# Mutating a minibinder against a DUF7659 protein

The target was a DUF7659 family protein from Phascolarctobacterium, possibly a single domain of it.

Target sequence: MIYANYDEYEKTNRKAYYEFTKGKIFYAFNLEQLKEGMESIGLNPKETKRVAYLGAGVYIRADEIQNYKKFKDKQRKEFEENMKIYDFAKSAFKSELANHEYCYTMDPYDAINALGYTSDEINNDPLLHKALKTAKKELLDEY

Starting binder: MKTRKQILKELINEVMDEMMDVSQRLLDSGEADYYSVEAIEQEADSDNPDIVLRVRLDRILKRLQSELQALE

Modelled complex:
């Protein structure tokens, strides 16, 4: 899916995560919480083979593991696809530069890292390089 | 170069992906049985290598999440 800007992507992504996990995932750190969690996803607590453990107290319906992997992969691919669009990439850099105090530090490092990039990756991609350069300029002009 | 916070996030995602694969294999073999987090630590002595792996990945994941929380 193509988004108008980074903020719309983030809002949609957060809502999609909530809608996906609702009724499928729960947290439990003891037996009582496990029983309550099983019921919260529509399982009898005795149906222990219909739930899977994902670590650190996270449980998921067993029949949703592959769907969760696909969901995570879809969200990653949507971000990557949108970052191929100049206006989206610029909005993403501008948002994260602001969020990481670029106008104070004059260092974009935390912002580009938060989006999952290294400086070399940006410098080797003409679209991303130009989008970051323009985002810096626009943010500074508004300061 | 990546920040420690970003490295931890990437490692957590990788360990979680491995946990999903291990849990799927245990379900497919009929060996999955979950009644409490405390019971999982008792499985460290299992003859099933995937059950042992699950315990080890869970320990790693908990450590990584604790370290990430300390930075946030």
């Amino acid at each position: 899916m193509i988004y108008a800007n980074y903020d719309e992507y983030e809002k949609t992504n957060r809502k999609a995560y909530y809608e996906f996990t609702k009724g499928k995932i729960f947290y439990a750190f003891n037996l009582e919480q496990l029983k309550e969690g099983m019921e919260s996803i529509g399982l009898n607590p005795k149906e222990t083979k219909r739930v899977a453990y994902l670590g650190a107290g996270v449980y998921i319906r067993a029949d949703e593991i592959q769907n969760y992997k696909k969901f995570k992969d879809k969200q990653r691919k949507e971000f990557e696809e949108n970052m191929k669009i100049y206006d989206f990439a610029k909005s993403a850099f501008k948002s994260e530069l602001a969020n990481h105090e670029y106008c104070y530090t004059m260092d974009p490092y935390d912002a580009i890292n938060a989006l999952g990039y290294t400086s070399d990756e940006i410098n080797n991609d003409p679209l991303l390089h130009k989008a970051l350069k323009t985002a810096k300029k626009e943010l500074l002009d508004e300061y | 170069m990546k920040t420690r916070k970003q490295i931890l996030k990437e490692l957590i995602n990788e360990v979680m992906d491995e946990m999903m694969d291990v849990s799927q294999r245990l379900l497919d073999s009929g060996e999955a049985d979950y009644y409490s987090v405390e019971a999982i630590e008792q499985e460290a002595d299992s003859d099933n290598p995937d059950i042992v792996l699950r315990v080890r990945l869970d320990r790693i994941l908990k450590r990584l999440q604790s370290e990430l929380q300390a930075l946030e």

All structures and effects on binding described here were computed predictions, not measurements.

## Design 1

Q6->M/L27->I/A32->V changed the starting binder, the first template. Q6 had rested on target N113 and L27 on target A62, while A32 had grazed target T48 and K49.

This variant was predicted to bind less tightly than the template. M6 added target T118 and I27 kept its partner, but V32 made no lasting contact, and binder N13 lost its hydrogen bond to target K72. The extra hydrophobic bulk apparently bought little.

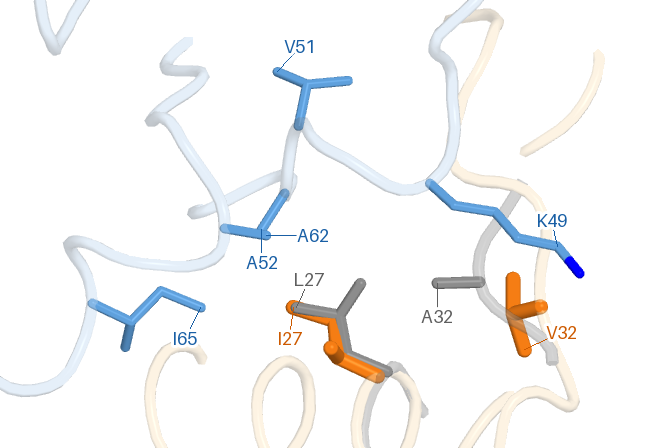
L27->I and A32->V near target K49, V51 and A62, with old side chains gray, new ones orange and target residues blue. Throughout, dashed lines are the polar contacts of just the one model drawn; the text goes by what most predictions agree on, which may be fewer bonds.

## Design 2

In D21->Q/V37->A/E38->Q, D21 had formed a salt bridge with target K69, V37 had sat against target F29 and Y59, and E38 had brushed target L31.

The binder ended up with much weaker predicted binding. Q38 reached target N30, but Q21 and A37 kept only glancing contacts. Losing both a charge pair and cover for aromatic rings probably outweighed the gain.

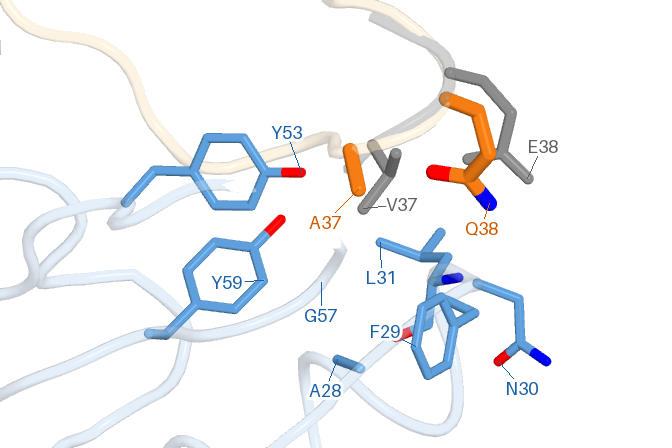
V37->A and E38->Q near target F29, N30 and Y59.

## Design 3

M20->E/G30->K/S36->F altered M20, which had nestled among target L54, I65, Y68 and K69. G30 had skimmed target K49, and S36 target L31, L34 and Y59.

Predicted association was strongly disfavored relative to the template, and no reliable pose emerged. Placing a carboxylate in a largely hydrophobic site may have been costly, though either enlarged loop residue could also have interfered.

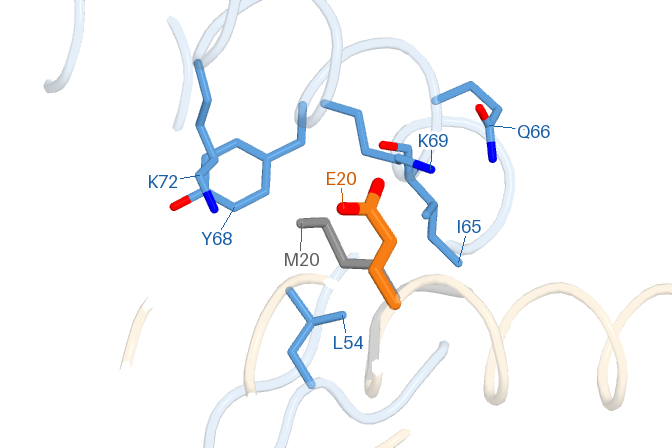
M20->E, overlaid on the template's pose, beside target L54, I65, Y68 and K69.

## Design 4

L61->E/Q65->E added acids to the binder's third helix. L61 had covered target G55 and A56, and Q65 had just reached target A56.

The predicted call was reduced binding. E61 hydrogen-bonded to the backbone of target A56 but left G55, and E65 stayed peripheral. Binder D58 lost its own bond to that backbone, so the acid may merely have displaced an existing partner.

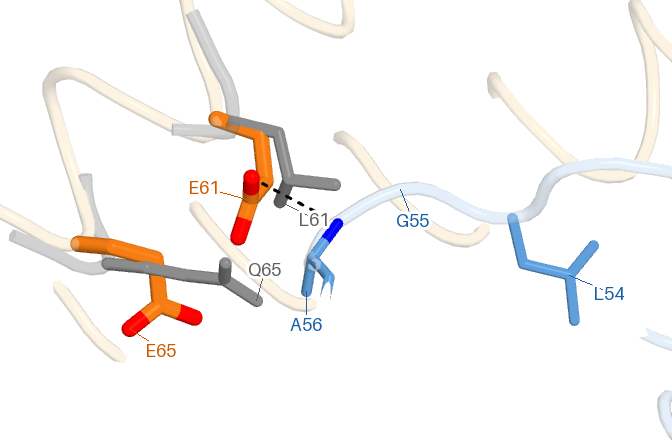
L61->E and Q65->E near target G55 and A56.

## Design 5

Before A32->M/Y35->R/K62->E, A32 had lightly touched target T48 and K49, Y35 had grazed target L34, and K62 had leaned on target A56.

This variant was expected to bind far less tightly. It yielded no dependable pose, so contacts could not explain the loss.

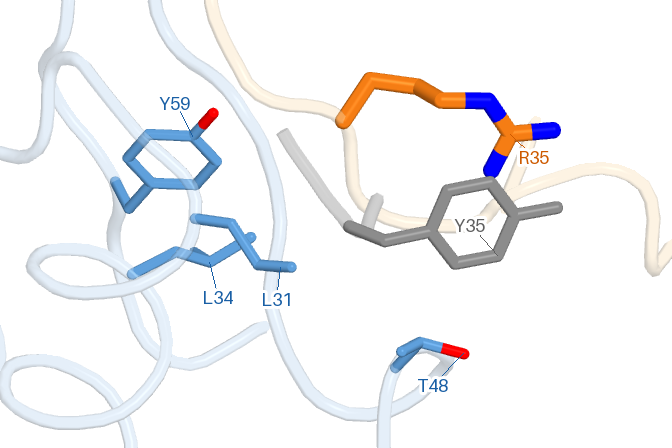
Y35->R, overlaid on the template's pose, near target L31, L34 and Y59.

## Design 6

Q24->T/S36->V/V37->Q replaced Q24, which had hydrogen-bonded to target Q66. S36 had skirted target L31, L34 and Y59, and V37 had pressed against target F29 and Y59.

Modelled binding ended up much worse. V36 settled against both target leucines, but the shorter T24 lost the hydrogen bond, and Q37 traded its aromatic partners for target Y53. As in design 2, removing valine may have left those rings poorly covered.

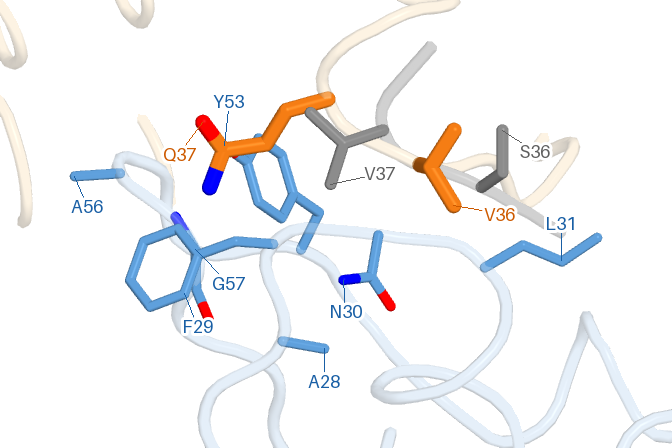
V37->Q and S36->V near target F29, L31 and Y53.

## Design 7

M16->P/D17->E fell within the binder's first helix. M16 had brushed target L54 and K72, and D17 had paired with that lysine.

Association was heavily disfavored in the prediction. E17 kept the salt bridge, but P16 had no stable contact, and binder T3 and N13 lost interactions. Proline cannot donate a backbone hydrogen bond and plausibly distorted the helix.

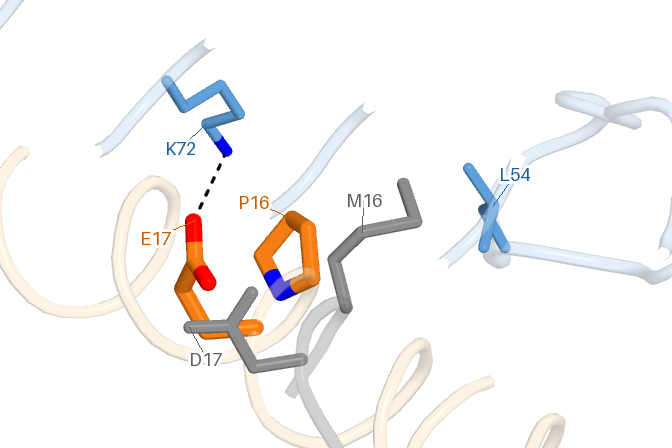
D17->E and M16->P near target L54 and K72.

## Design 8

M20->I/L27->I/L61->I introduced isoleucines. M20 had contacted target L54, I65, Y68 and K69; L27, target A62; and L61, target G55 and A56.

The prediction was weaker binding. I27 held its contact, but I20 lost target L54 and I61 lost target G55, although binder Y34 gained partners. Isoleucine branches close to the backbone and may have fitted at least one site less well.

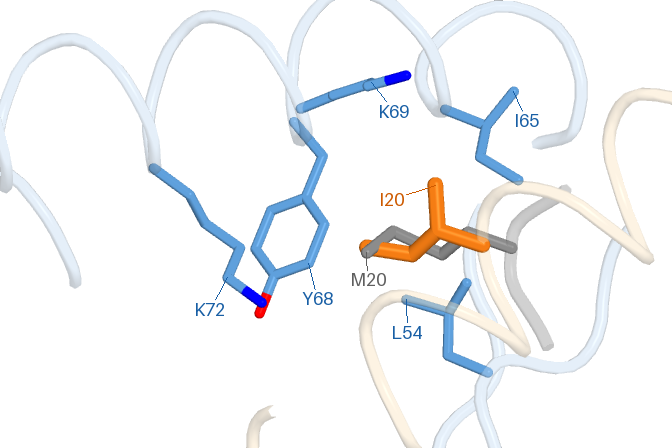
M16's neighbor position is not mutated here; the view shows M20->I among target L54, I65, Y68 and K69.

## Design 9

In M16->E/S23->A/D33->P, M16 had only skimmed target L54 and K72. S23 had hydrogen-bonded to the backbone of target Y53, and D33 to target T48.

This variant was predicted to bind more tightly and became the template. E16 formed a salt bridge with target K72, A23 kept light contacts, and P33 made a backbone-to-backbone hydrogen bond with target Y53. The added charge pair and a stiffer loop may both have helped, though neither was tested alone.

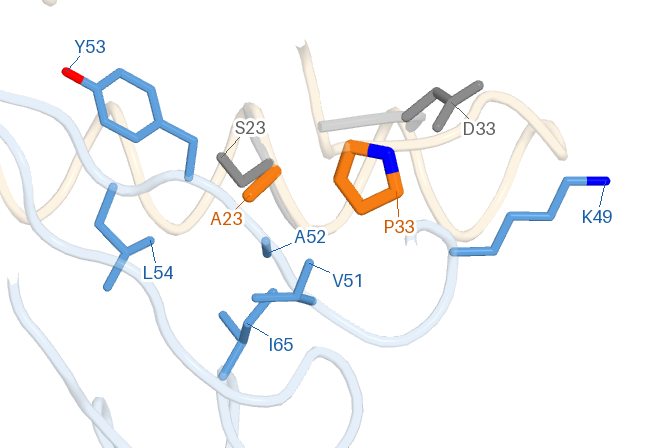
D33->P and S23->A near target V51, A52 and Y53, with the old binder overlaid on the new pose.

## Design 10

Q24->H/Y35->F changed Q24, which had both leaned on and hydrogen-bonded to target Q66, and Y35, which now lay against target Y53.

The binder came out with far poorer predicted binding. H24 preserved both interactions, whereas F35 left target Y53 and only grazed target L34. The loop may have shifted, but the contacts hardly explained so large a drop.

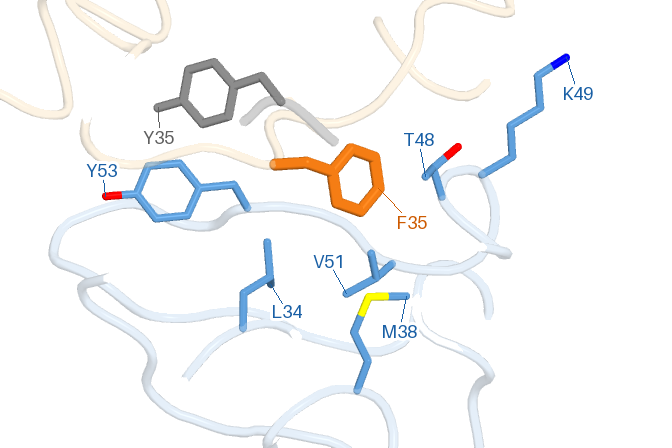
Y35->F near target L34 and Y53.

## Design 11

Before K2->L/Q24->N/D58->F, K2 had touched target N113 and T118, and Q24 had engaged target Q66. D58 had hydrogen-bonded to target Y53 and the backbone of target A56.

Computed association was much less favorable, with no trustworthy pose. Phenylalanine could not have reproduced the aspartate's hydrogen bonds, and asparagine may have been too short at 24, but these explanations remained guesses.

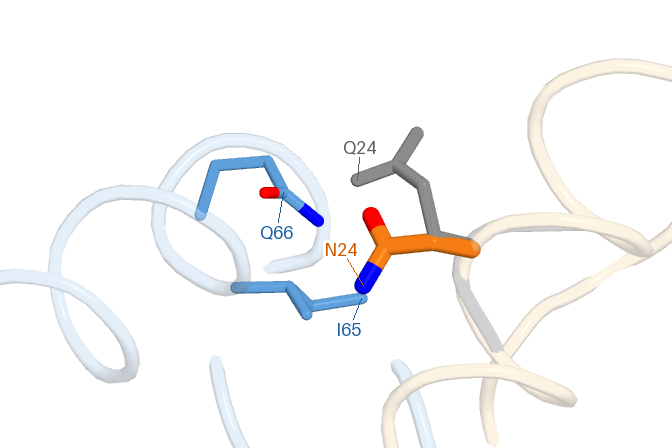
Q24->N, overlaid on the template's pose, near target I65 and Q66.

## Design 12

In M20->A/Y35->F/L61->F, M20 had spanned target L54, I65, Y68, K69 and K72. Y35 had rested on target Y53, and L61 on target G55 and A56.

The predicted effect was a large reduction in binding. Both phenylalanines kept the old partners, but A20 reached only target K69. Leaving that hydrophobic site underfilled was a likely contributor.

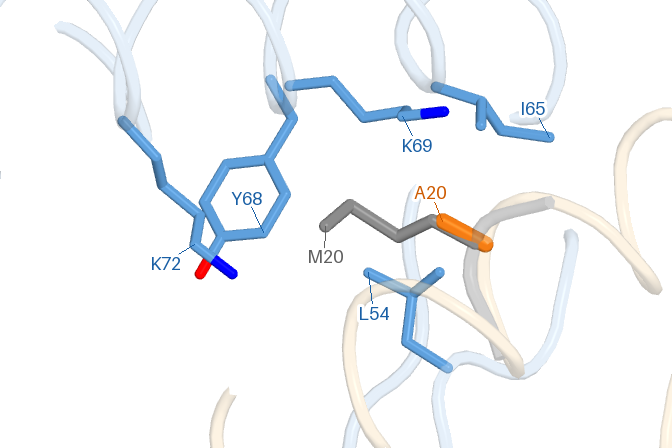
M20->A among target L54, I65, Y68 and K69.

## Design 13

L27->S/K62->R replaced L27, which had lain against target A62, and K62, which had lain against target A56.

This variant was expected to bind more tightly and became the template. S27 retained only a faint contact, while R62 kept target A56 and hydrogen-bonded to target Y53. Binder R54 also settled on that tyrosine. Arginine's longer reach may have helped, and leucine at 27 appeared dispensable.

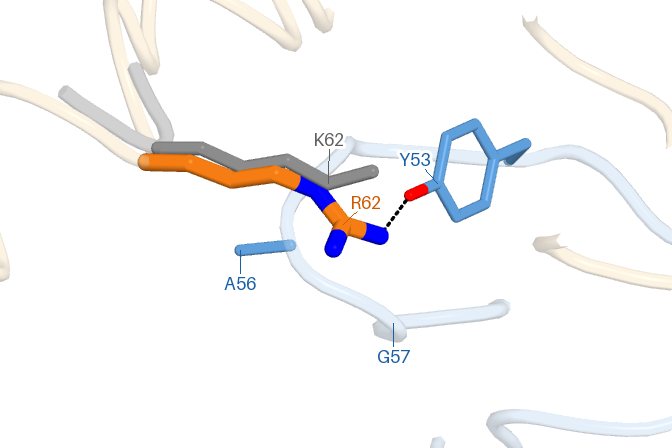
K62->R near target Y53 and A56.

## Design 14

Before P33->R/L61->I/R62->L, P33 had fitted against target T48, V51 and A52. L61 had covered target G55 and A56, and R62 had touched target A56 and hydrogen-bonded to target Y53.

Predicted binding ended up worse. R33 found no lasting partner, I61 made only light contacts, and L62 lost the hydrogen bond. Each mutation gave something up, so the cost may have been shared.

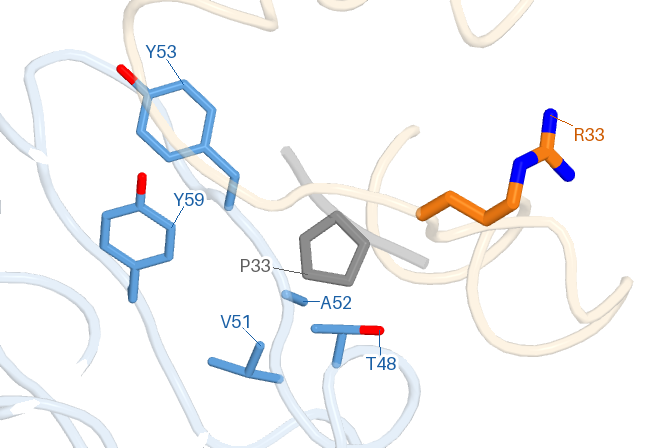
P33->R near target T48, V51 and A52.

## Design 15

In N13->D/M20->I/R54->Q, N13 had lacked a consistent partner in this template. M20 had contacted target L54, Y68, K69 and K72, and R54 had rested on target Y53.

Predicted association was favored, and this design became the template. D13 formed salt bridges with target K72 and R76. Q54 stayed on target Y53 and hydrogen-bonded to its backbone, although binder R62 lost its bond to that residue. I20 kept only target Y68 and K69. Since it also appeared in the weaker design 8, isoleucine was probably tolerated while the new polar contacts supplied the gain.

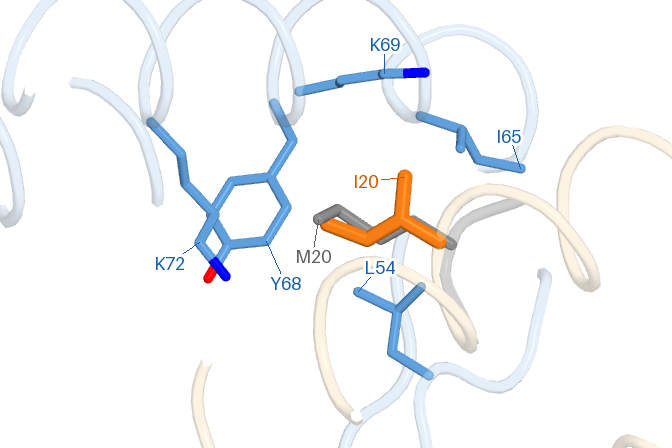
M20->I among target L54, Y68, K69 and K72.

## Design 16

Q6->E/D21->E changed Q6, which had leaned on target N113, and D21, which had formed a salt bridge with target K69.

The predicted call was weaker binding. Both glutamates kept their partners, but binder T3 lost packing against target N113, and binder D13 lost its bridge to target K72. A small shift of the helix may have been responsible.

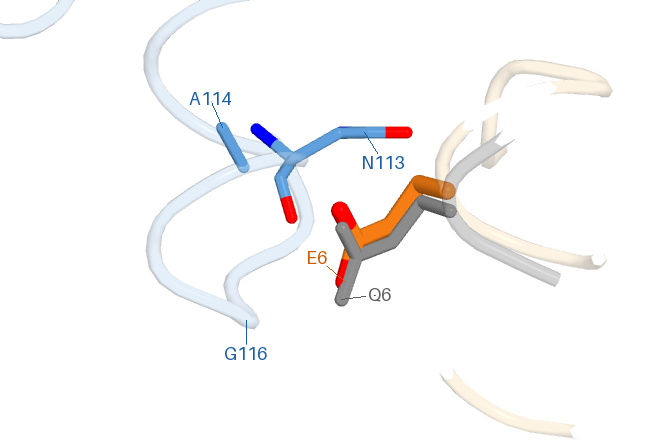
Q6->E near target N113, A114 and G116.

## What this target wants

Design 15 was the best overall, with a confidently modelled interface and far stronger predicted binding than the start. It carried N13->D/M16->E/M20->I/S23->A/L27->S/D33->P/R54->Q/K62->R.

Final binder: MKTRKQILKELIDEVEDEMIDVAQRLSDSGEAPYYSVEAIEQEADSDNPDIVLQVRLDRILRRLQSELQALE

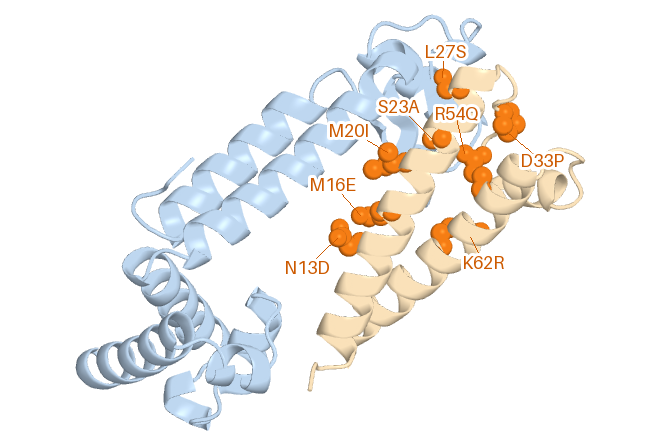
The final complex, with the target pale blue, the binder pale orange and side chains that differ from the start as orange spheres.

The predictions favored an acidic face on the first helix, with binder D13, E16 and D17 meeting the basic patch at target K72 and R76, and binder D21 meeting target K69. Binder position 20 suited a sizeable hydrophobic side chain, methionine or isoleucine, against target Y68 and K69. Every design replacing binder Q24, the partner of target Q66, fared much worse.

Target Y53 was the other hub, surrounded by binder Y35, V37, I40, Q54 and D58. The predictions favored combining aromatic and aliphatic packing there with hydrogen-bonding side chains at 54 and 58. Binder V37 also covered target F29, binder L61 and R62 lay over the target's G55–A56 stretch, and binder Y34 packed against target L34, M38, T48 and V51. The binder's N-terminus held on around target Y109, N113 and T118.

Designs were predicted to suffer when they put proline inside the first helix, placed alanine or glutamate at binder position 20, or replaced binder Y35, V37 or L61. Because mutations always came in groups, these preferences remained inferences about individual positions.